# Designing a minibinder for Stage V sporulation protein S

The target was Stage V sporulation protein S from Chloroflexota, possibly a single domain of the full protein.

Target sequence: MFQDDHEQLNTNRPNAQLDAGCADLKPMRVAAQSTPRKVAGAIAGMVRDSGCAELHAVGADSVNQTAKAVALAKHFLADDNIRVVTDIDFLTVQINGSERNAMRFSVRRVLN

The binder was a 70-residue miniprotein, starting from this sequence: SDEEPRADLKSPLKKGNKKAVRALLIVALLDGGREEAREILEEMIEIIEENPNLPITVEDVRRIYEEVLQ

Backbone model:
């Protein structure tokens, strides 16, 4: 009987596992005029404190600022030996009584 | 309490984190063009000059800036 080494993908060694999001945290709404490095600082702070950060972006410019901020936060967190993965999905948000399609960024610490 | 207005620039410089320095300059260039990238570089230089024991030099950040602008 051969050894089943591929079982390691699901077994006792701690593996980084992506979660669908940071459902228990209050999300940060990123605006088109947001400063990416300030948002990145806030992301890094939330990941340090809680292990994840949740961000919502409505519109193309907000998505652009969020992507920049997430990339910066990755590099900020590397100083603390914190690795992150980012899950990107869609969601519906309420703005002034109307539903709007938005993007969700969930930044989560993973094991090294 | 409020952090120093330059805390997000100062931390990578204190840590000698050249990858974060490069990423900050890339984002400045993408967000506000060469003018914003130069402003961020100048702020980094001020921080280095105010803190003479940092593990990253003015020459380091200028070299990274030139590479980003190529």

The site lay across target helices. It combined nonpolar residues (Pro36, Gly41, Leu72, Phe76) with basic ones (Arg37, Lys38, Arg48, Lys68), the polar Gln65 and His75, and the acidic pair Asp79 and Asp80. The starting binder met it with its first two helices and the loop between them.

Every structure and outcome here was computed by a prediction model, and none was measured in an assay. Each step made its replacements on the best design so far and was compared with that design.

## Step 1: P12H/A23K

Relative to the starting design, P12H/A23K was predicted to strongly disfavor complex formation. Binder Pro12, in helix 1, had rested on target Phe76, and binder Ala23, in helix 2, on target His75. The variant could not be placed reliably. Larger, polar side chains may have suited these spots poorly, though either replacement could have been responsible.

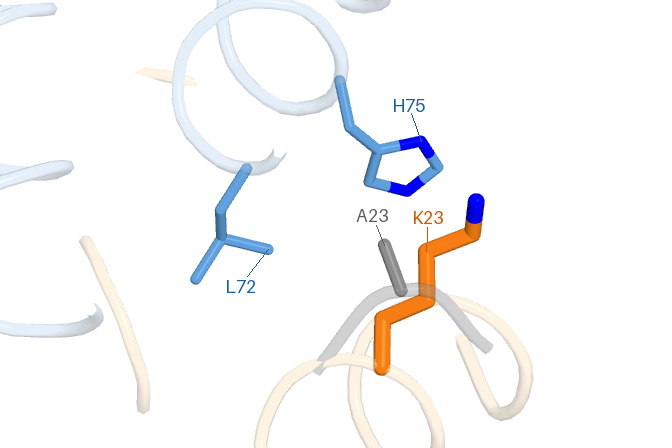
A23K near target Leu72 and His75, with the old side chain in gray, the new one in orange and target residues in blue. In every panel, a dashed line is a polar contact in that particular model; a bond that most other predictions lack is treated as absent in the text.

## Step 2: P5G/S11R

For the P5G/S11R variant, the interface was predicted to bind better. Neither helix 1 position had made steady contact before. Now the backbone of binder Gly5 hydrogen-bonded to target Arg37, and binder Arg11 formed a salt bridge with target Asp80. These gains apparently outweighed Arg11's proximity to the positive target Arg48 and the loss of binder Asp8's salt bridge with Arg37. Both replacements were carried forward.

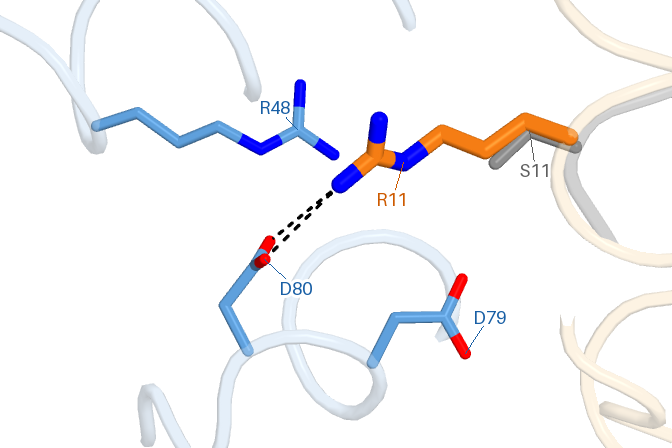
S11R with target Arg48, Asp79 and Asp80.

## Step 3: A20L/L30F

The A20L/L30F change badly hurt predicted binding, leaving no trustworthy model of the complex. In helix 2, binder Ala20 had sat against target His75, while binder Leu30 only grazed target Lys68. Both replacements added bulk, and a spot that fitted alanine may have had no room for leucine.

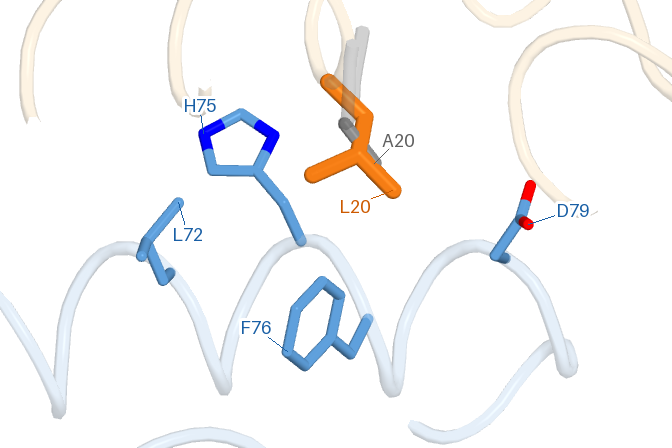
A20L with target Leu72, His75, Phe76 and Asp79.

## Step 4: S1A/L24F

S1A/L24F was computed to destabilize the complex severely, and its arrangement became uncertain. Binder Ser1 had no steady partner, but binder Leu24 had nestled among target Arg37, Leu72 and Phe76. That made the rigid, wider phenylalanine ring the likelier problem.

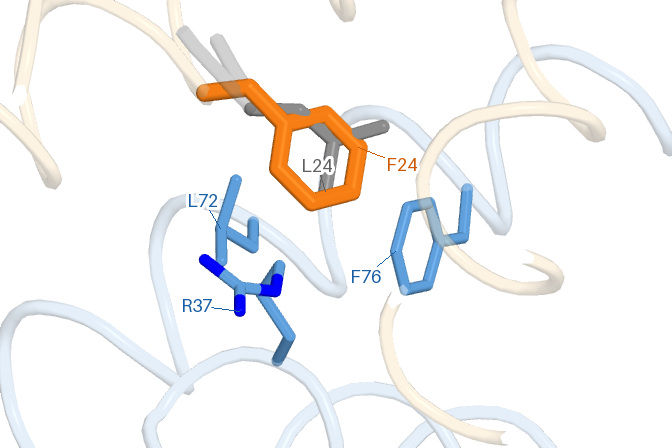
L24F with target Arg37, Leu72 and Phe76.

## Step 5: K19S/A23V

Compared with the best design so far, K19S/A23V seemed to leave predicted complex formation about the same. Binder Ser19 hydrogen-bonded to target His75, which the lysine had only brushed. Binder Val23 kept the His75 contact and reached target Leu72, but binder Val27 lost its own hold on Leu72. The gains and the loss may have cancelled, and the pair was not kept.

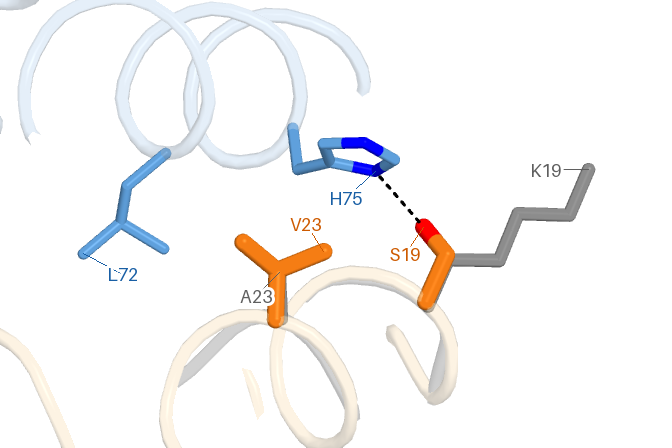
A23V and K19S with target Leu72 and His75.

## Step 6: E4K/L9V/N17S/D31Y

The E4K/L9V/N17S/D31Y variant was predicted to bind far worse, with no dependable placement. Binder Glu4 had no steady contact, and binder Leu9 had leaned on target Arg37. The binder's loop residue Asn17 had hydrogen-bonded to target Asp79 and the His75 backbone. Binder Asp31 had touched target Pro36, hydrogen-bonded to Gln65 and paired with Lys68. Shortening Asn17 and removing Asp31's charge plausibly disrupted polar anchors at both ends of helix 2.

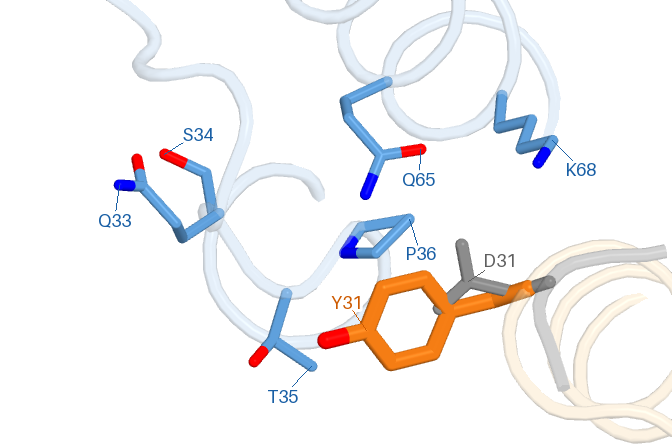
D31Y with nearby target residues, including Pro36, Gln65 and Lys68.

## Step 7: D8Q/L9I

The D8Q/L9I change greatly helped predicted binding. Binder Asp8 had lain against target Arg37 and Phe76, and the longer Gln8 reached Gly41 as well. Binder Ile9 touched Arg37 much as leucine had. With the aspartate's salt bridge already gone, a neutral side chain probably suited this partly nonpolar patch better, although the two replacements were not tried separately. Both were carried forward.

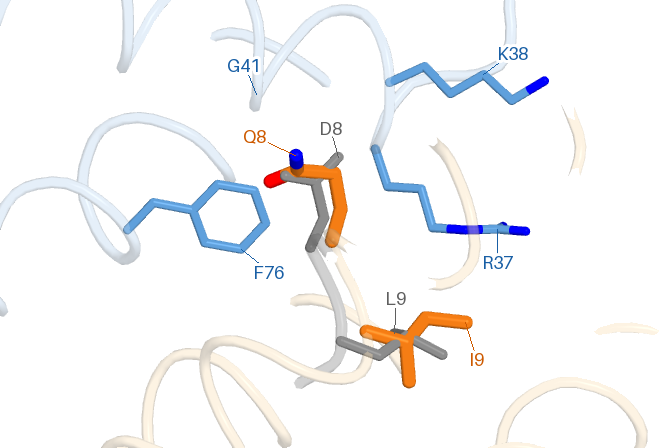
D8Q and L9I with target Arg37, Lys38, Gly41 and Phe76.

## Step 8: Q8F/R11H

Q8F/R11H sharply destabilized the modelled complex. Binder Phe8 kept the glutamine's partners and added target Lys38. Binder His11, however, lost the salt bridge to target Asp80 and only skimmed Asp79, while binder Ala20 came away from target His75. Histidine is shorter than arginine and mostly uncharged, so it was probably a poor substitute, and the bulky Phe8 may also have shifted the binder.

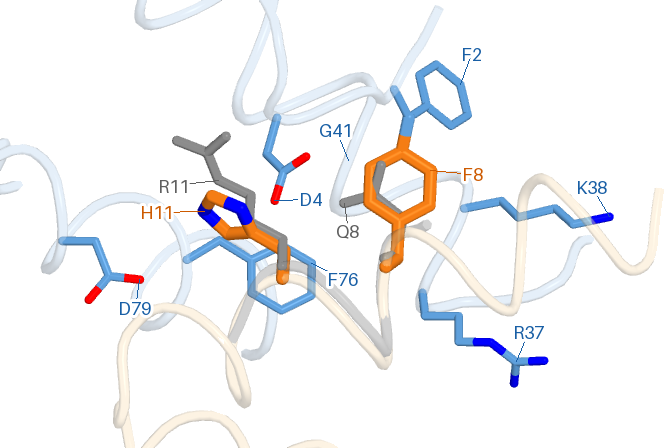
Q8F and R11H with surrounding target residues, including Arg37, Lys38, Gly41, Phe76 and Asp79.

## Step 9: G5A/K15Y/N17D/L24V

Against the best design so far, G5A/K15Y/N17D/L24V was predicted to heavily disfavor complex formation. Binder Ala5 touched target Lys38 but lacked glycine's backbone bond to Arg37. Binder Tyr15 rested on target Asp79, as lysine had. Binder Asp17 lost asparagine's hydrogen bonds and put a negative charge beside Asp79.

The shorter binder Val24 retained target Phe76 but no longer reached Arg37 or Leu72, and binder Ala20 left His75 and Phe76. Charge repulsion and looser packing could both have contributed.

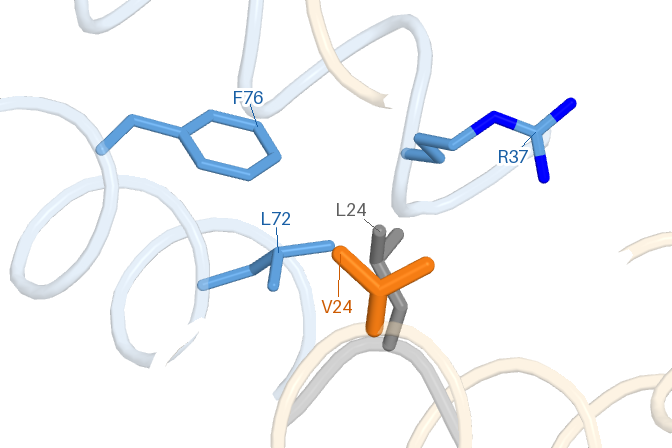
L24V with target Arg37, Leu72 and Phe76.

## Step 10: G5I/I9V

For G5I/I9V, the interface was expected to bind much worse, and the model found no convincing arrangement. Binder Gly5 and Ile9 had both engaged target Arg37. A branched side chain at position 5 may have blocked the backbone's close approach, while valine offered less reach at position 9.

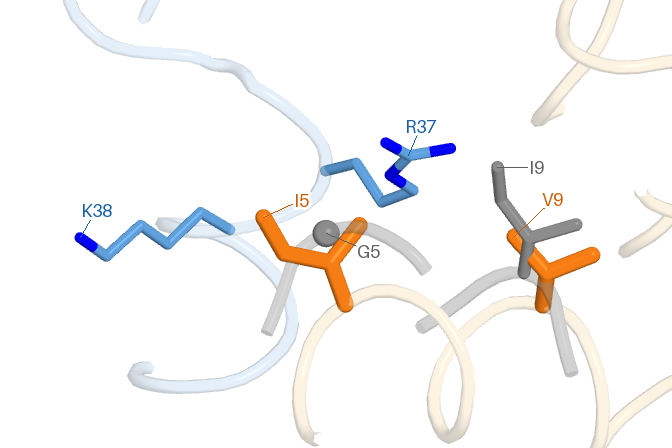
G5I and I9V with target Arg37 and Lys38.

## Step 11: E4R/K15M/N17W/D31E

The E4R/K15M/N17W/D31E change seriously hurt predicted binding, and the binder's position became unreliable. It put a positive charge where binder Glu4 had grazed target Lys38, and removed one where binder Lys15 had met target Asp79. Tryptophan was unlikely to reproduce binder Asn17's hydrogen bonds. Glutamate preserved binder Asp31's charge but changed its reach toward target Lys68. No single cause could be separated out.

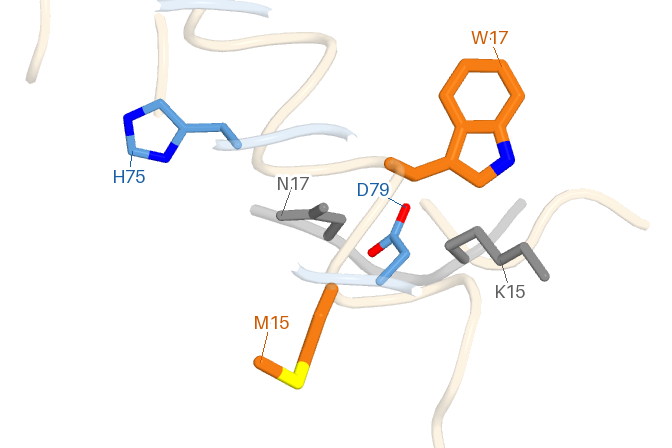
N17W and K15M with target His75 and Asp79, the variant laid onto the earlier design's pose.

## Step 12: E4T/D31V

E4T/D31V was predicted to destabilize the complex greatly, again without a credible placement. Binder Glu4 had been marginal to the interface, so suspicion fell mainly on position 31. Valine's side chain could neither pair with target Lys68 nor hydrogen-bond to target Gln65.

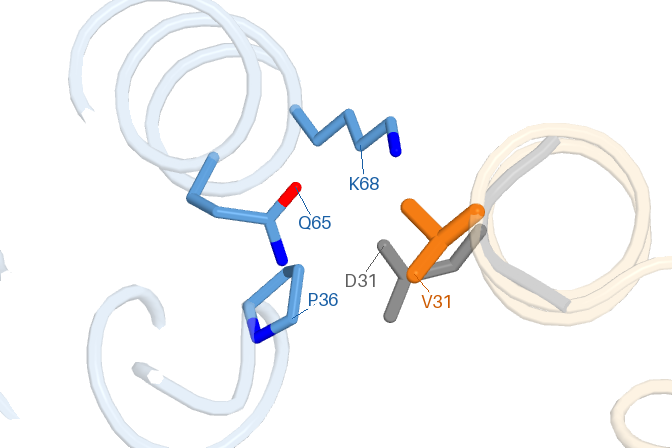
D31V with target Pro36, Gln65 and Lys68, the variant laid onto the earlier design's pose.

## Step 13: D2E/R11M/K15R/A23M

Relative to the best design so far, D2E/R11M/K15R/A23M appeared to strongly disfavor the modelled complex. Binder Glu2 stayed at the fringe of target Lys38. Binder Met11 lost steady contact, while binder Arg15 kept target Asp79 and took over the Asp80 salt bridge. Binder Met23 added target Leu72 to its His75 contact.

Elsewhere, binder Gln8 slipped off target Arg37 and binder Ala20 off His75. The larger methionine at position 23 may have nudged the helices away, and the relocated salt bridge did not make up for the losses.

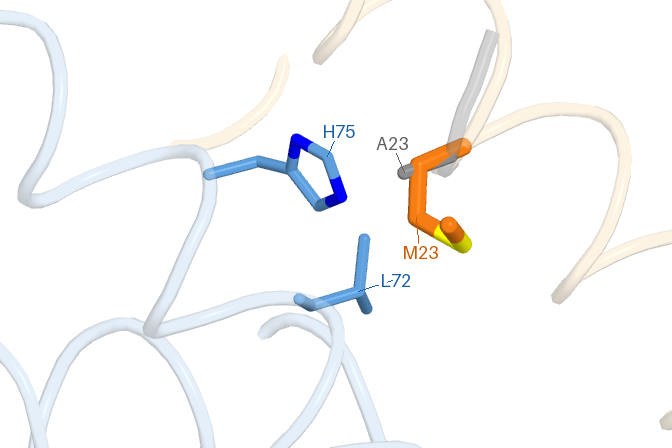
A23M with target Leu72 and His75.

## Step 14: I9L/K19N/R22K/L30M

The I9L/K19N/R22K/L30M variant was predicted to bind better. Binder Leu9, restored to its starting identity, still lay on target Arg37. Binder Asn19 only brushed target His75, and binder Lys22 had no steady partner, both as before.

The clearest gain was binder Met30, which settled against target Lys68 where leucine had just grazed it. Flexible methionine may suit the lysine's hydrocarbon stem, though its effect was not isolated. Binder Pro12 lost target Phe76, and binder Asp31 lost its bond to Gln65. All four replacements were carried forward.

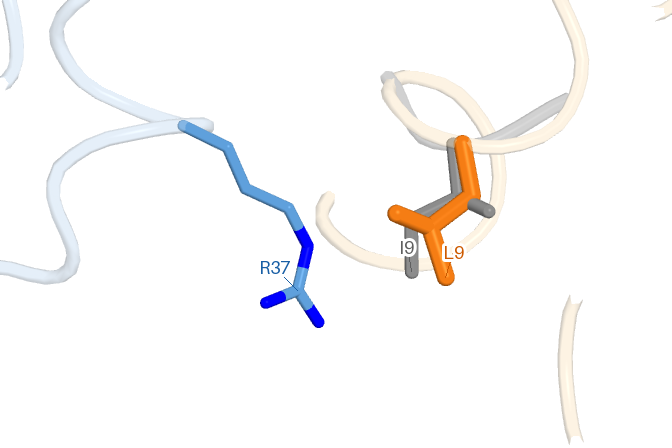
I9L with target Arg37.

## Step 15: G5Y/Q8M/L24Y/D31N

The G5Y/Q8M/L24Y/D31N change was very damaging to predicted binding and left the complex poorly defined. Large rings replaced binder Gly5 and Leu24, both close to target Arg37. Methionine removed binder Gln8's amide, and asparagine removed the charge that paired binder Asp31 with target Lys68. Crowding and the missing charge were both plausible causes.

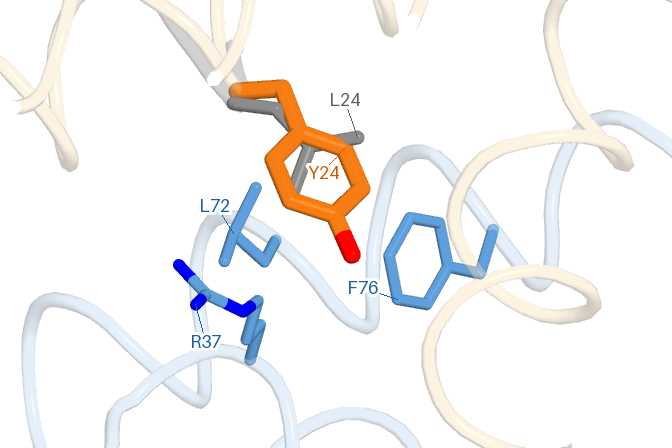
L24Y with target Arg37, Leu72 and Phe76.

## Step 16: S1Y/M30R

S1Y/M30R markedly destabilized the predicted complex. Binder Ser1 had made a backbone hydrogen bond to target Lys38, whereas Tyr1 lay on Arg37. Binder Gly5 and Leu9 lost Arg37, and binder Glu4 lost Lys38. Binder Arg30 hardly met target Lys68, perhaps because both were positive. New hydrogen bonds from binder Gln8 to Arg37 and from binder Asp31 to target Gln65 did not compensate.

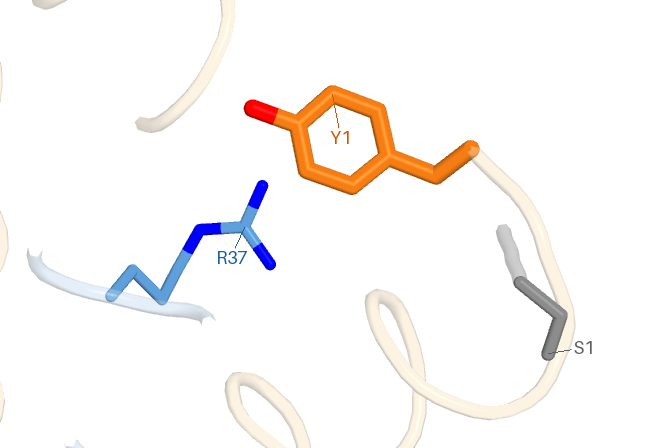
S1Y with target Arg37, the old binder laid onto the new pose.

## Step 17: K15R/L24Q

Compared with the best design so far, K15R/L24Q was computed to strongly disfavor complex formation. Binder Arg15 stayed on target Asp79 and added a salt bridge with Asp80, and binder Pro12 regained target Phe76. Binder Gln24 kept Phe76 but lost Arg37 and Leu72. A polar amide in this largely nonpolar spot was the likelier liability, though K15R was never tried alone.

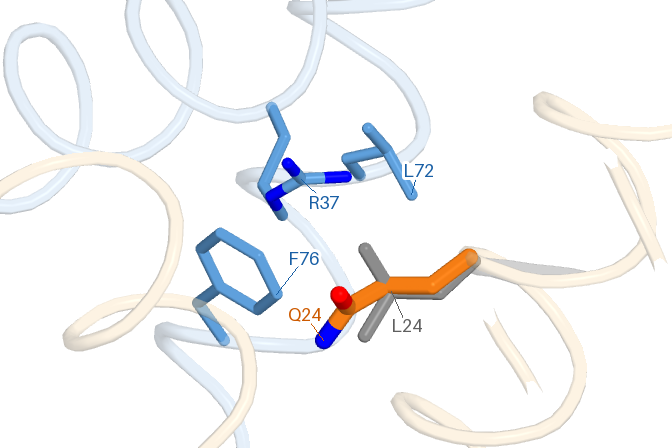
L24Q with target Arg37, Leu72 and Phe76.

## The final design

The best design overall came from step 14 and differed from the start by P5G/D8Q/S11R/K19N/R22K/L30M. It was predicted to bind far better than the starting design, with a confidently modelled interface.

Final sequence: SDEEGRAQLKRPLKKGNKNAVKALLIVALMDGGREEAREILEEMIEIIEENPNLPITVEDVRRIYEEVLQ

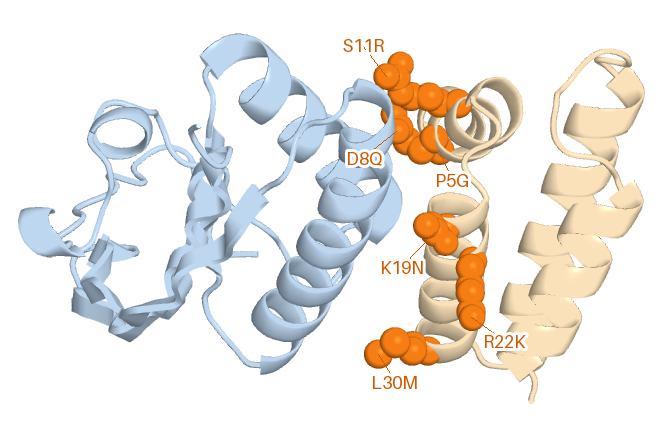
The whole final complex, with the target in pale blue, the binder in pale orange and side chains that differ from the start as orange spheres.

## What this target wants from a binder

Replacements always came in groups, so these preferences are inferences. At the center, the predictions favored binder Leu24 against target Arg37, Leu72 and Phe76, flanked by a small Ala20 and a nonpolar Val27. Every variant that made position 24 aromatic, shorter or polar fared far worse. Position 23 tolerated alanine or valine, while variants with longer side chains there did poorly.

Around target Arg37, the predictions favored glycine at binder position 5 for a close backbone approach, glutamine at 8, and leucine or isoleucine at 9.

At the edges, they favored matched polar partners: binder Arg11 with target Asp80, binder Asn17 with target Asp79 and the His75 backbone, and binder Asp31 with target Lys68, with binder Met30 packed alongside. They argued against added bulk at binder positions 5, 20 and 24, an acid at 17, a positive charge at 30, and replacing Asp31. Extra contacts at the rim did not help when the central packing loosened.